Designing a Minibinder Against Inactive Phospholipase C-like Protein 1

The target is inactive phospholipase C-like protein 1 from Panpulmonata, possibly one domain of it: MFVFCFLTPVERVLAELGQGTPLYKVKSPTKMLERTFFLDMKNMCLYYDGSKKKNRDTSIRISKIREVREGEKDFSKKLKDLEKNLCFLLILGSTQRALCMMAEKQTTRDKWVRGLRYAIQMEQLAEQRNETDRYPFGVGFSIFQLR
The starting binder is a 65-residue minibinder: MPLSREERRRIGEQQLADLRQLIETQRRQLEAARAAGDGDEAGFQARQLRDVQDLFADKERDLAQ

The predicted pose of the binder on its target:
């Protein structure tokens, strides 16, 4: 447990989300696909496993996510009849599409919302620094890691 | 090879300075959205500003240890 003493609360959340989380990708109120999702702070992307098929997009760049929204704060038809407190949405910027995920527990949902919001801010910070300027390696689970 | 403690502190202080600048940029974006009467954009910018302020506070606490 010594390693945990070097991480801030948000860095502990990010480390946990990088190890894989079973989530349901919601296709409709009655159709969901279970996938293991990974938040990759090194490459600044969200991806899921369970697919070795090369003919499908399995990742989403953090730079494409405009906002993360809790399910109880969204009134779209996509969450009709679902437990909204277990859901969160990724609002994709230029297309205004929303991807919806549902967690098994609200605490897991809340960690994903917090982790993704911080990842979005880290991507904005990287753009502000002109992305070729990077913080050195070895700053632990620094939220400013290389992409 | 791990960075020295002083190098990690210097990098952390640079990160705080960069976050202060991002906070000021987002404050201006929020003020512009309010001045334009764009409630949806102002709500979005306020949420973004809160998120970066939380990040700043987390990093600031990390450096104080």
Every structure here is a model, and every verdict on binding is a prediction resting on a computed interface score, not a measurement.

Trial 1. The mutation was leucine 22 to tyrosine, and it scored far below the running best, which at this point was the starting design. Leu22 sits on the binder's first helix, where it packed on the target's Leu125 and Gln128, and its backbone hydrogen-bonded to Gln128. With Tyr22 the model no longer settled on a trustworthy placement, so there were no new contacts to read. A likely reason is size: the bulkier, polar-tipped ring may not fit where leucine did. The starting design stayed in place.

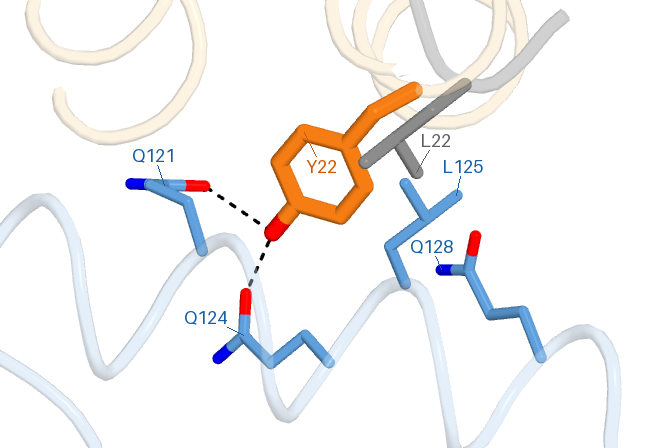
Leucine 22 to tyrosine, with the old side chain in gray, the new one in orange and the target's Gln121, Gln124, Leu125 and Gln128 in blue. Throughout, dashed lines are the polar contacts of just the one model drawn; a bond that most other predictions lack is treated as absent in the text.

Trial 2. Next came aspartate 18 to alanine, which scored below the running best. Asp18, also on helix 1, had been busy: a salt bridge with the target's Arg129 and packing against it, a hydrogen bond to Tyr135, and a backbone hydrogen bond to Gln128. Ala18 gave no dependable pose. Alanine has neither charge nor a polar group, so the loss of the partner for Arg129 probably mattered. The mutation was dropped.

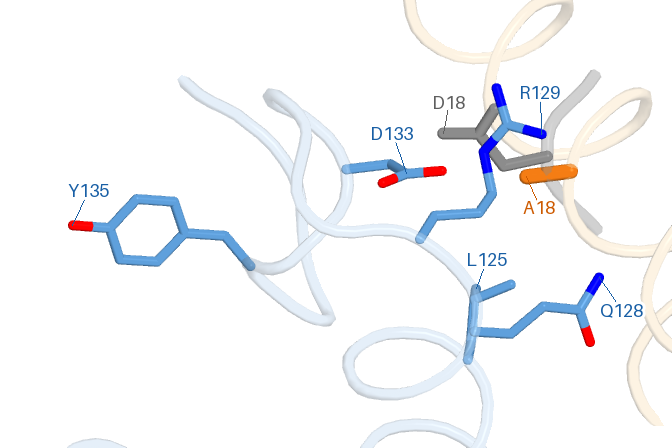
Aspartate 18 to alanine, near the target's Leu125, Gln128, Arg129, Asp133 and Tyr135.

Trial 3. Glutamate 41 to arginine scored far below the running best. Glu41 lies on the binder's second helix and formed a salt bridge with the target's Arg66, on a strand. Arg41 left the model without a pose it could trust. The simplest inference is charge: an attraction between opposite charges became a repulsion between two positive ones. Glu41 was kept.

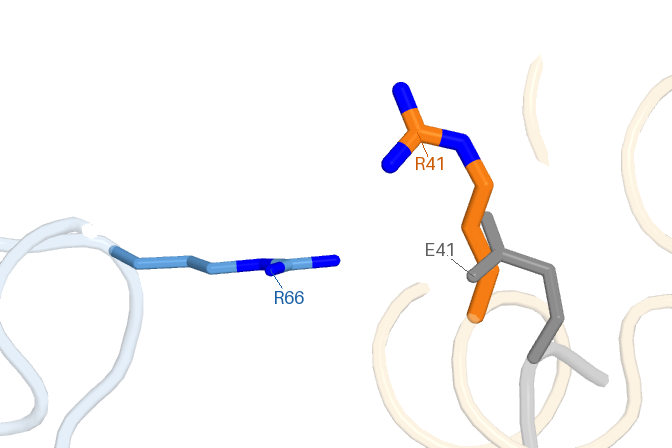
Glutamate 41 to arginine, facing the target's Arg66.

Trial 4. The same position was then changed more gently, glutamate 41 to aspartate, and again the result fell far below the running best. The negative charge was still there, yet the model lost its confident placement. Aspartate is one carbon shorter than glutamate, so it may not reach Arg66 as well. Charge alone, it seems, was not enough here. The design went on unchanged.

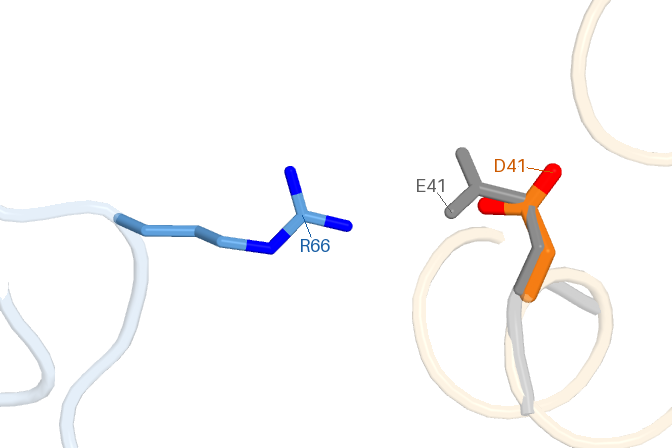
Glutamate 41 to aspartate, laid onto the earlier design's pose, with the target's Arg66.

Trial 5. With glutamine 48 to glutamate, the score dropped far below the running best. Gln48 is on helix 2, and in the starting model it made only glancing contact with the target's Arg66, Ile120, Gln121 and Gln124. Glu48 produced no reliable pose. So weak a set of old contacts does not explain so large a drop; the added negative charge may be unwelcome, but that is a guess. Glutamine stayed.

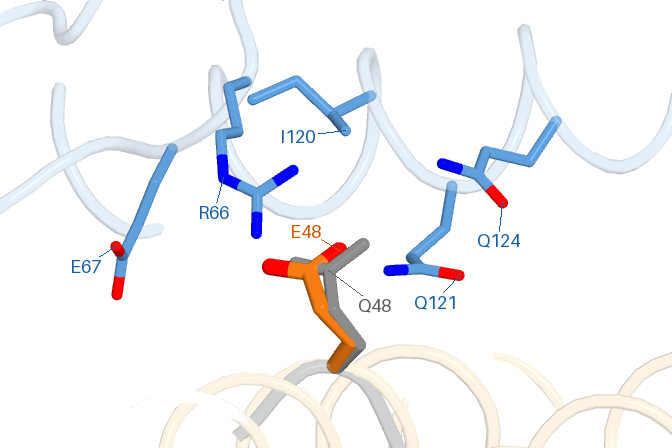
Glutamine 48 to glutamate, laid onto the earlier design's pose, with the target's Arg66, Glu67, Ile120, Gln121 and Gln124.

Trial 6. Back on helix 1, leucine 22 to phenylalanine also scored far below the running best. Phenylalanine is as greasy as leucine, so this trial kept the oily character and changed the shape. The confident pose was lost all the same, and with it any view of the packing on Leu125 and Gln128. Together with the tyrosine result, this points to the bulk of an aromatic ring as the likely problem. Leu22 remained.

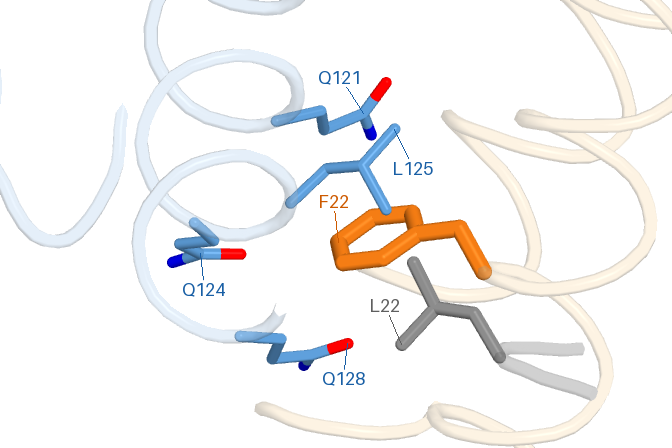
Leucine 22 to phenylalanine, beside the target's Gln121, Gln124, Leu125 and Gln128.

Trial 7. Aspartate 18 to asparagine landed far below the running best. Asparagine is nearly the same size as aspartate and still polar, but it is neutral, so it cannot form the salt bridge with the target's Arg129. No firm pose came back. The missing charge is the likely common thread with alanine, though the contacts do not say why asparagine fared worse than alanine. Asp18 was retained.

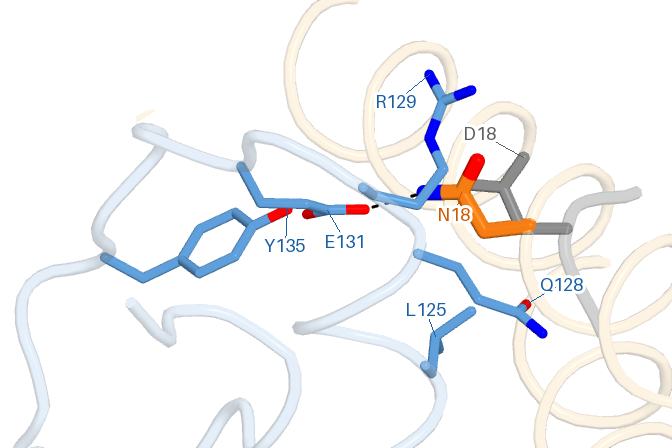
Aspartate 18 to asparagine, near the target's Leu125, Gln128, Arg129, Glu131 and Tyr135.

Trial 8. Glutamine 48 to lysine scored below the running best, even though this time there was a pose to examine. Lys48 packed on the target's Gln124 and hydrogen-bonded to it, while its backbone hydrogen-bonded to Gln121. But the binder shifted. Ile11 lost its packing on Tyr135, and Asp18 lost both its packing on Arg129 and its backbone hydrogen bond to Gln128. The local gains probably did not pay for those losses. The mutation was not carried forward.

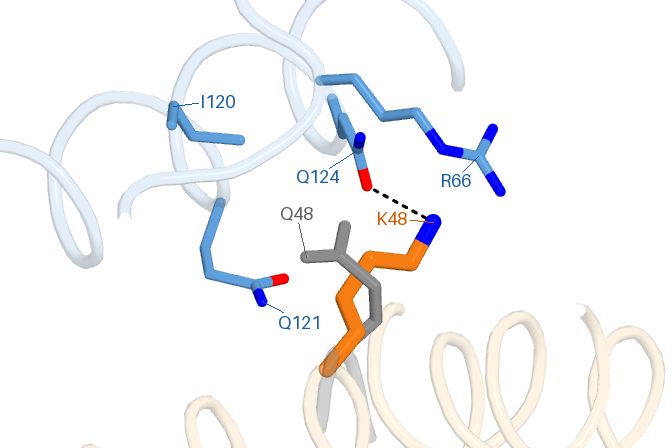
Glutamine 48 to lysine, with the target's Arg66, Ile120, Gln121 and Gln124.

Trial 9. Leucine 19 to histidine scored below the running best. Leu19, on helix 1, packed on the target's Leu125, one oily side chain against another. His19 yielded no confident placement. Histidine is more polar, and so presumably a poorer neighbor for Leu125. Leucine was kept.

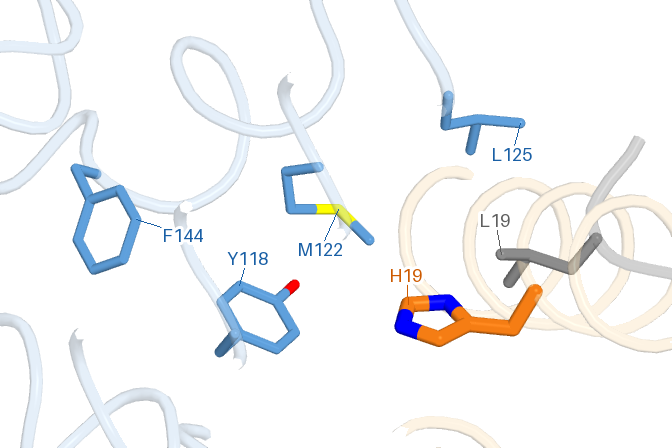
Leucine 19 to histidine, near the target's Tyr118, Met122, Leu125 and Phe144.

Trial 10. Glutamine 29 to arginine scored above the running best and replaced it. Gln29, toward the end of helix 1, had no lasting contact with the target; Arg29 hydrogen-bonded to the target's Gln124. A longer polar side chain may simply reach what glutamine could not. The binder also shifted, with Leu22 now packing on Gln124 while Leu19 lost its packing on Leu125, so the new bond may be only part of the story. Later trials all carried Arg29.

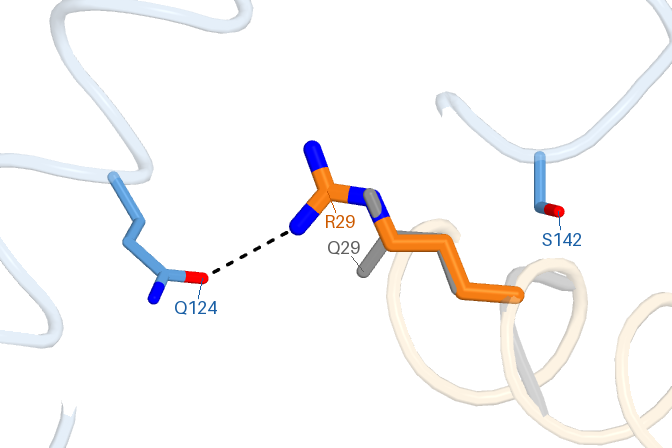
Glutamine 29 to arginine, with the old binder laid onto the new pose and the target's Gln124 and Ser142 shown.

Trial 11. Glutamine 15 to phenylalanine scored far above the running best and took its place. On helix 1 of the Arg29 design, Gln15 had only brushed the target's Glu11 and Tyr118. Phe15 packed on Met122, Leu125 and Ile143, three oily side chains. Greasy against greasy is the natural reading: a polar side chain with little to do gave way to one that could fill the space. The pose moved again, and Leu22 gained packing on Gln128. Phe15 joined Arg29 in the design.

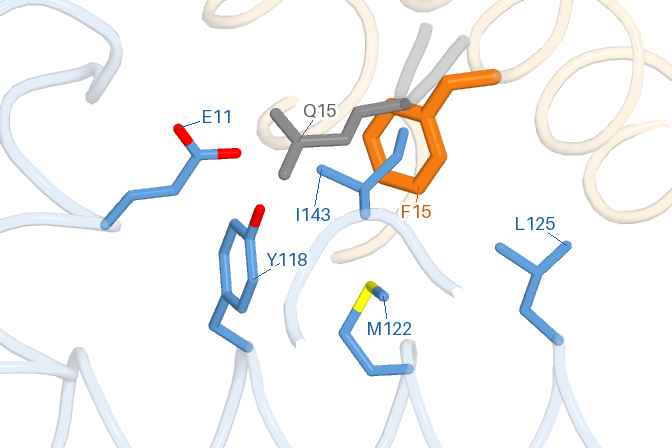
Glutamine 15 to phenylalanine, with the target's Glu11, Tyr118, Met122, Leu125 and Ile143.

Trial 12. Another phenylalanine followed, threonine 25 to phenylalanine, and it scored far below the running best. Thr25, further along helix 1, hydrogen-bonded to the target's Gln128. Phe25 cannot make that bond with its side chain, and it found no lasting contact of its own. The binder shifted, and Arg29 lost its hydrogen bond to Gln124. An oily ring probably gains little where the neighbor is polar. Threonine stayed.

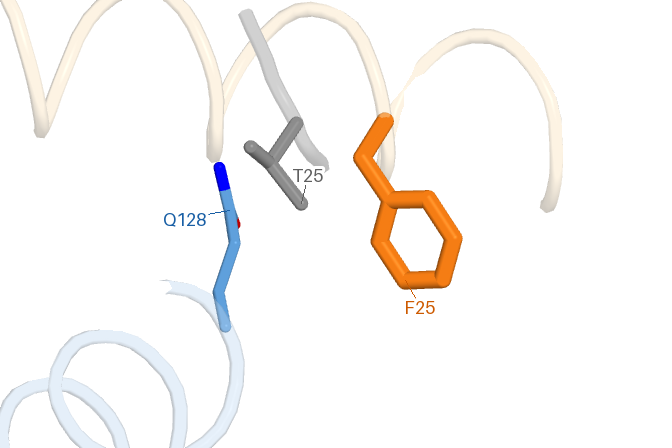
Threonine 25 to phenylalanine, beside the target's Gln128.

Trial 13. Aspartate 51 to threonine scored far below the running best. Oddly, the local packing survived: on helix 2, Thr51 touched the target's Arg117 and Gln121 just as Asp51 had. Elsewhere, Arg29 lost its hydrogen bond to Gln124 and Gln48 lost one to Gln121. Removing a negative charge beside Arg117 may also have hurt, although no salt bridge was seen there. Asp51 was kept.

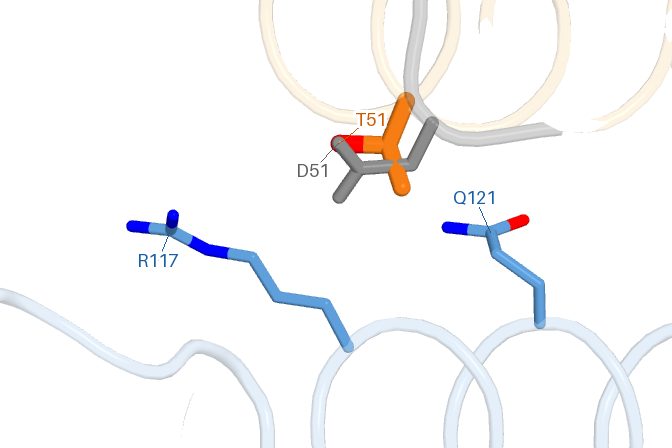
Aspartate 51 to threonine, with the target's Arg117 and Gln121.

Trial 14. Leucine 55 to isoleucine scored above the running best and was carried forward. Leu55, on helix 2, had been packing on the target's Tyr118; Ile55 packed on Tyr118, Gln121 and Met122. The two side chains are equally oily and have the same number of atoms, so the difference is one of shape, and the branched isoleucine seems to suit this spot better. The pose shifted as well, which leaves some doubt about the cause.

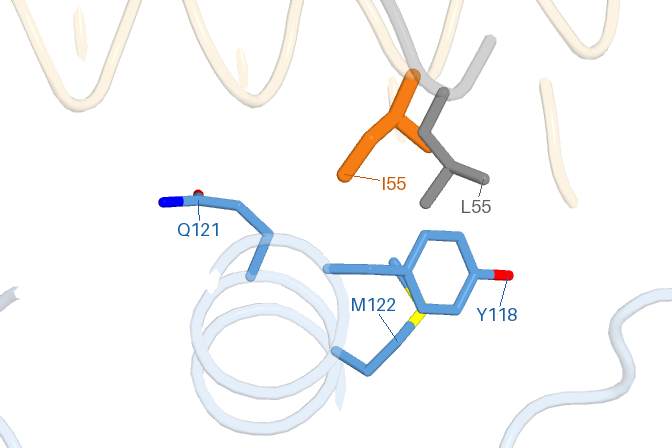
Leucine 55 to isoleucine, with the target's Tyr118, Gln121 and Met122.

Trial 15. Arginine 47 to tyrosine scored far below the running best, despite a healthy list of new contacts. Arg47, on helix 2, held a salt bridge with the target's Glu67. Tyr47 packed on Glu67 and Arg117, and its side chain hydrogen-bonded to Arg117 and to the backbone of Val68. What it could not supply was a positive charge for Glu67, and Phe44 lost its packing on that residue too. The lost salt bridge likely outweighed the gains. Arginine stayed.

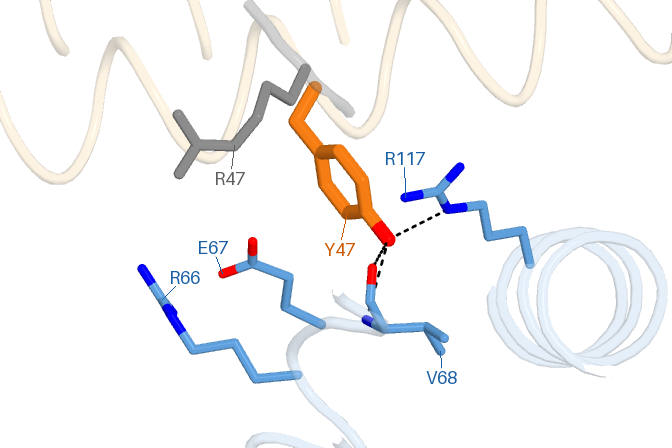
Arginine 47 to tyrosine, with the target's Arg66, Glu67, Val68 and Arg117.

Trial 16. Isoleucine 11 to valine scored level with the running best, so it was not adopted. Ile11, near the start of helix 1, had only grazed the target's Pro136. Val11 packed on Val139, but Leu22 lost its packing on Gln128. One small oily side chain replaced another, and the modest trade fits a flat result.

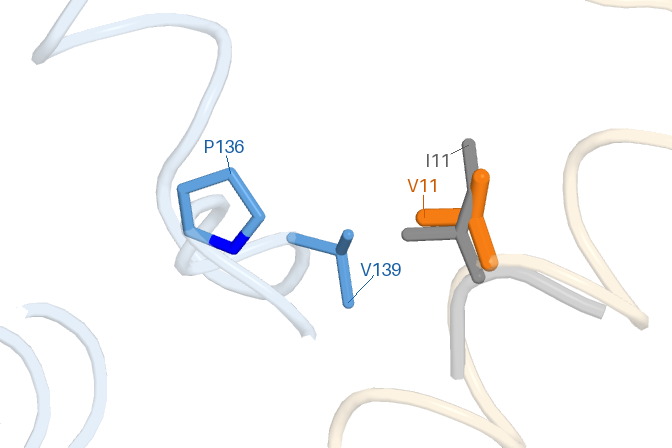
Isoleucine 11 to valine, near the target's Pro136 and Val139.

Trial 17. Leucine 22 to aspartate scored far below the running best. By now Leu22 packed on the target's Gln124, Leu125 and Gln128, and its backbone hydrogen-bonded to Gln128. Asp22 left no pose worth trusting. A charged side chain is a poor match for Leu125, which is probably why. Leu22 was kept.

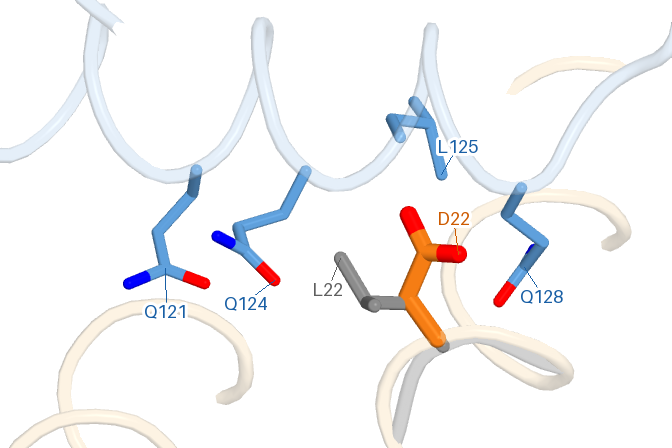
Leucine 22 to aspartate, laid onto the earlier design's pose, with the target's Gln121, Gln124, Leu125 and Gln128.

The overall best is therefore the design from trial 14, which carries Phe15, Arg29 and Ile55 and is predicted to be far better than the start: MPLSREERRRIGEQFLADLRQLIETQRRRLEAARAAGDGDEAGFQARQLRDVQDIFADKERDLAQ

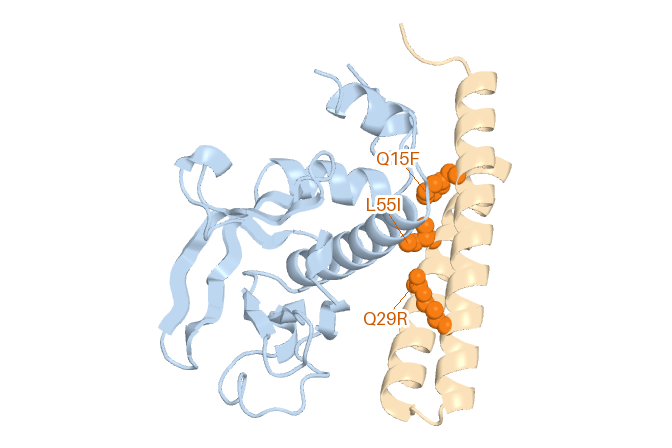
The whole final complex, with the target in pale blue, the binder in pale orange and the side chains that differ from the start as orange spheres.

So what does this target want from a binder? The predictions favor an oily stripe on helix 1 facing Leu125: leucine at 19 and 22, and phenylalanine at 15, where Met122 is also in reach. At 22, tyrosine, phenylalanine and aspartate all fell far short, so neither a ring nor a charge is advised. On helix 2, isoleucine at 55 is favored against Tyr118, Gln121 and Met122.

Around that stripe, charges should be matched. The predictions favor aspartate at 18 for Arg129, glutamate at 41 for Arg66 and arginine at 47 for Glu67. At 41 even aspartate failed to stand in for glutamate, so length seems to count as well as sign. Asp58, which pairs with Arg114 in the final model, was never varied, so its worth is untested.

The polar positions call for more care. Arginine at 29 is favored, probably for reaching Gln124, and threonine at 25 did better than phenylalanine. Glutamine at 48 beat both charged replacements, and aspartate at 51 beat threonine, for reasons the contacts only partly show. Position 11 tolerated valine in place of isoleucine. The general caution is to avoid rings where the neighbors are polar, to avoid breaking a charge pair for the sake of new contacts, and not to judge a mutation by its local contacts alone.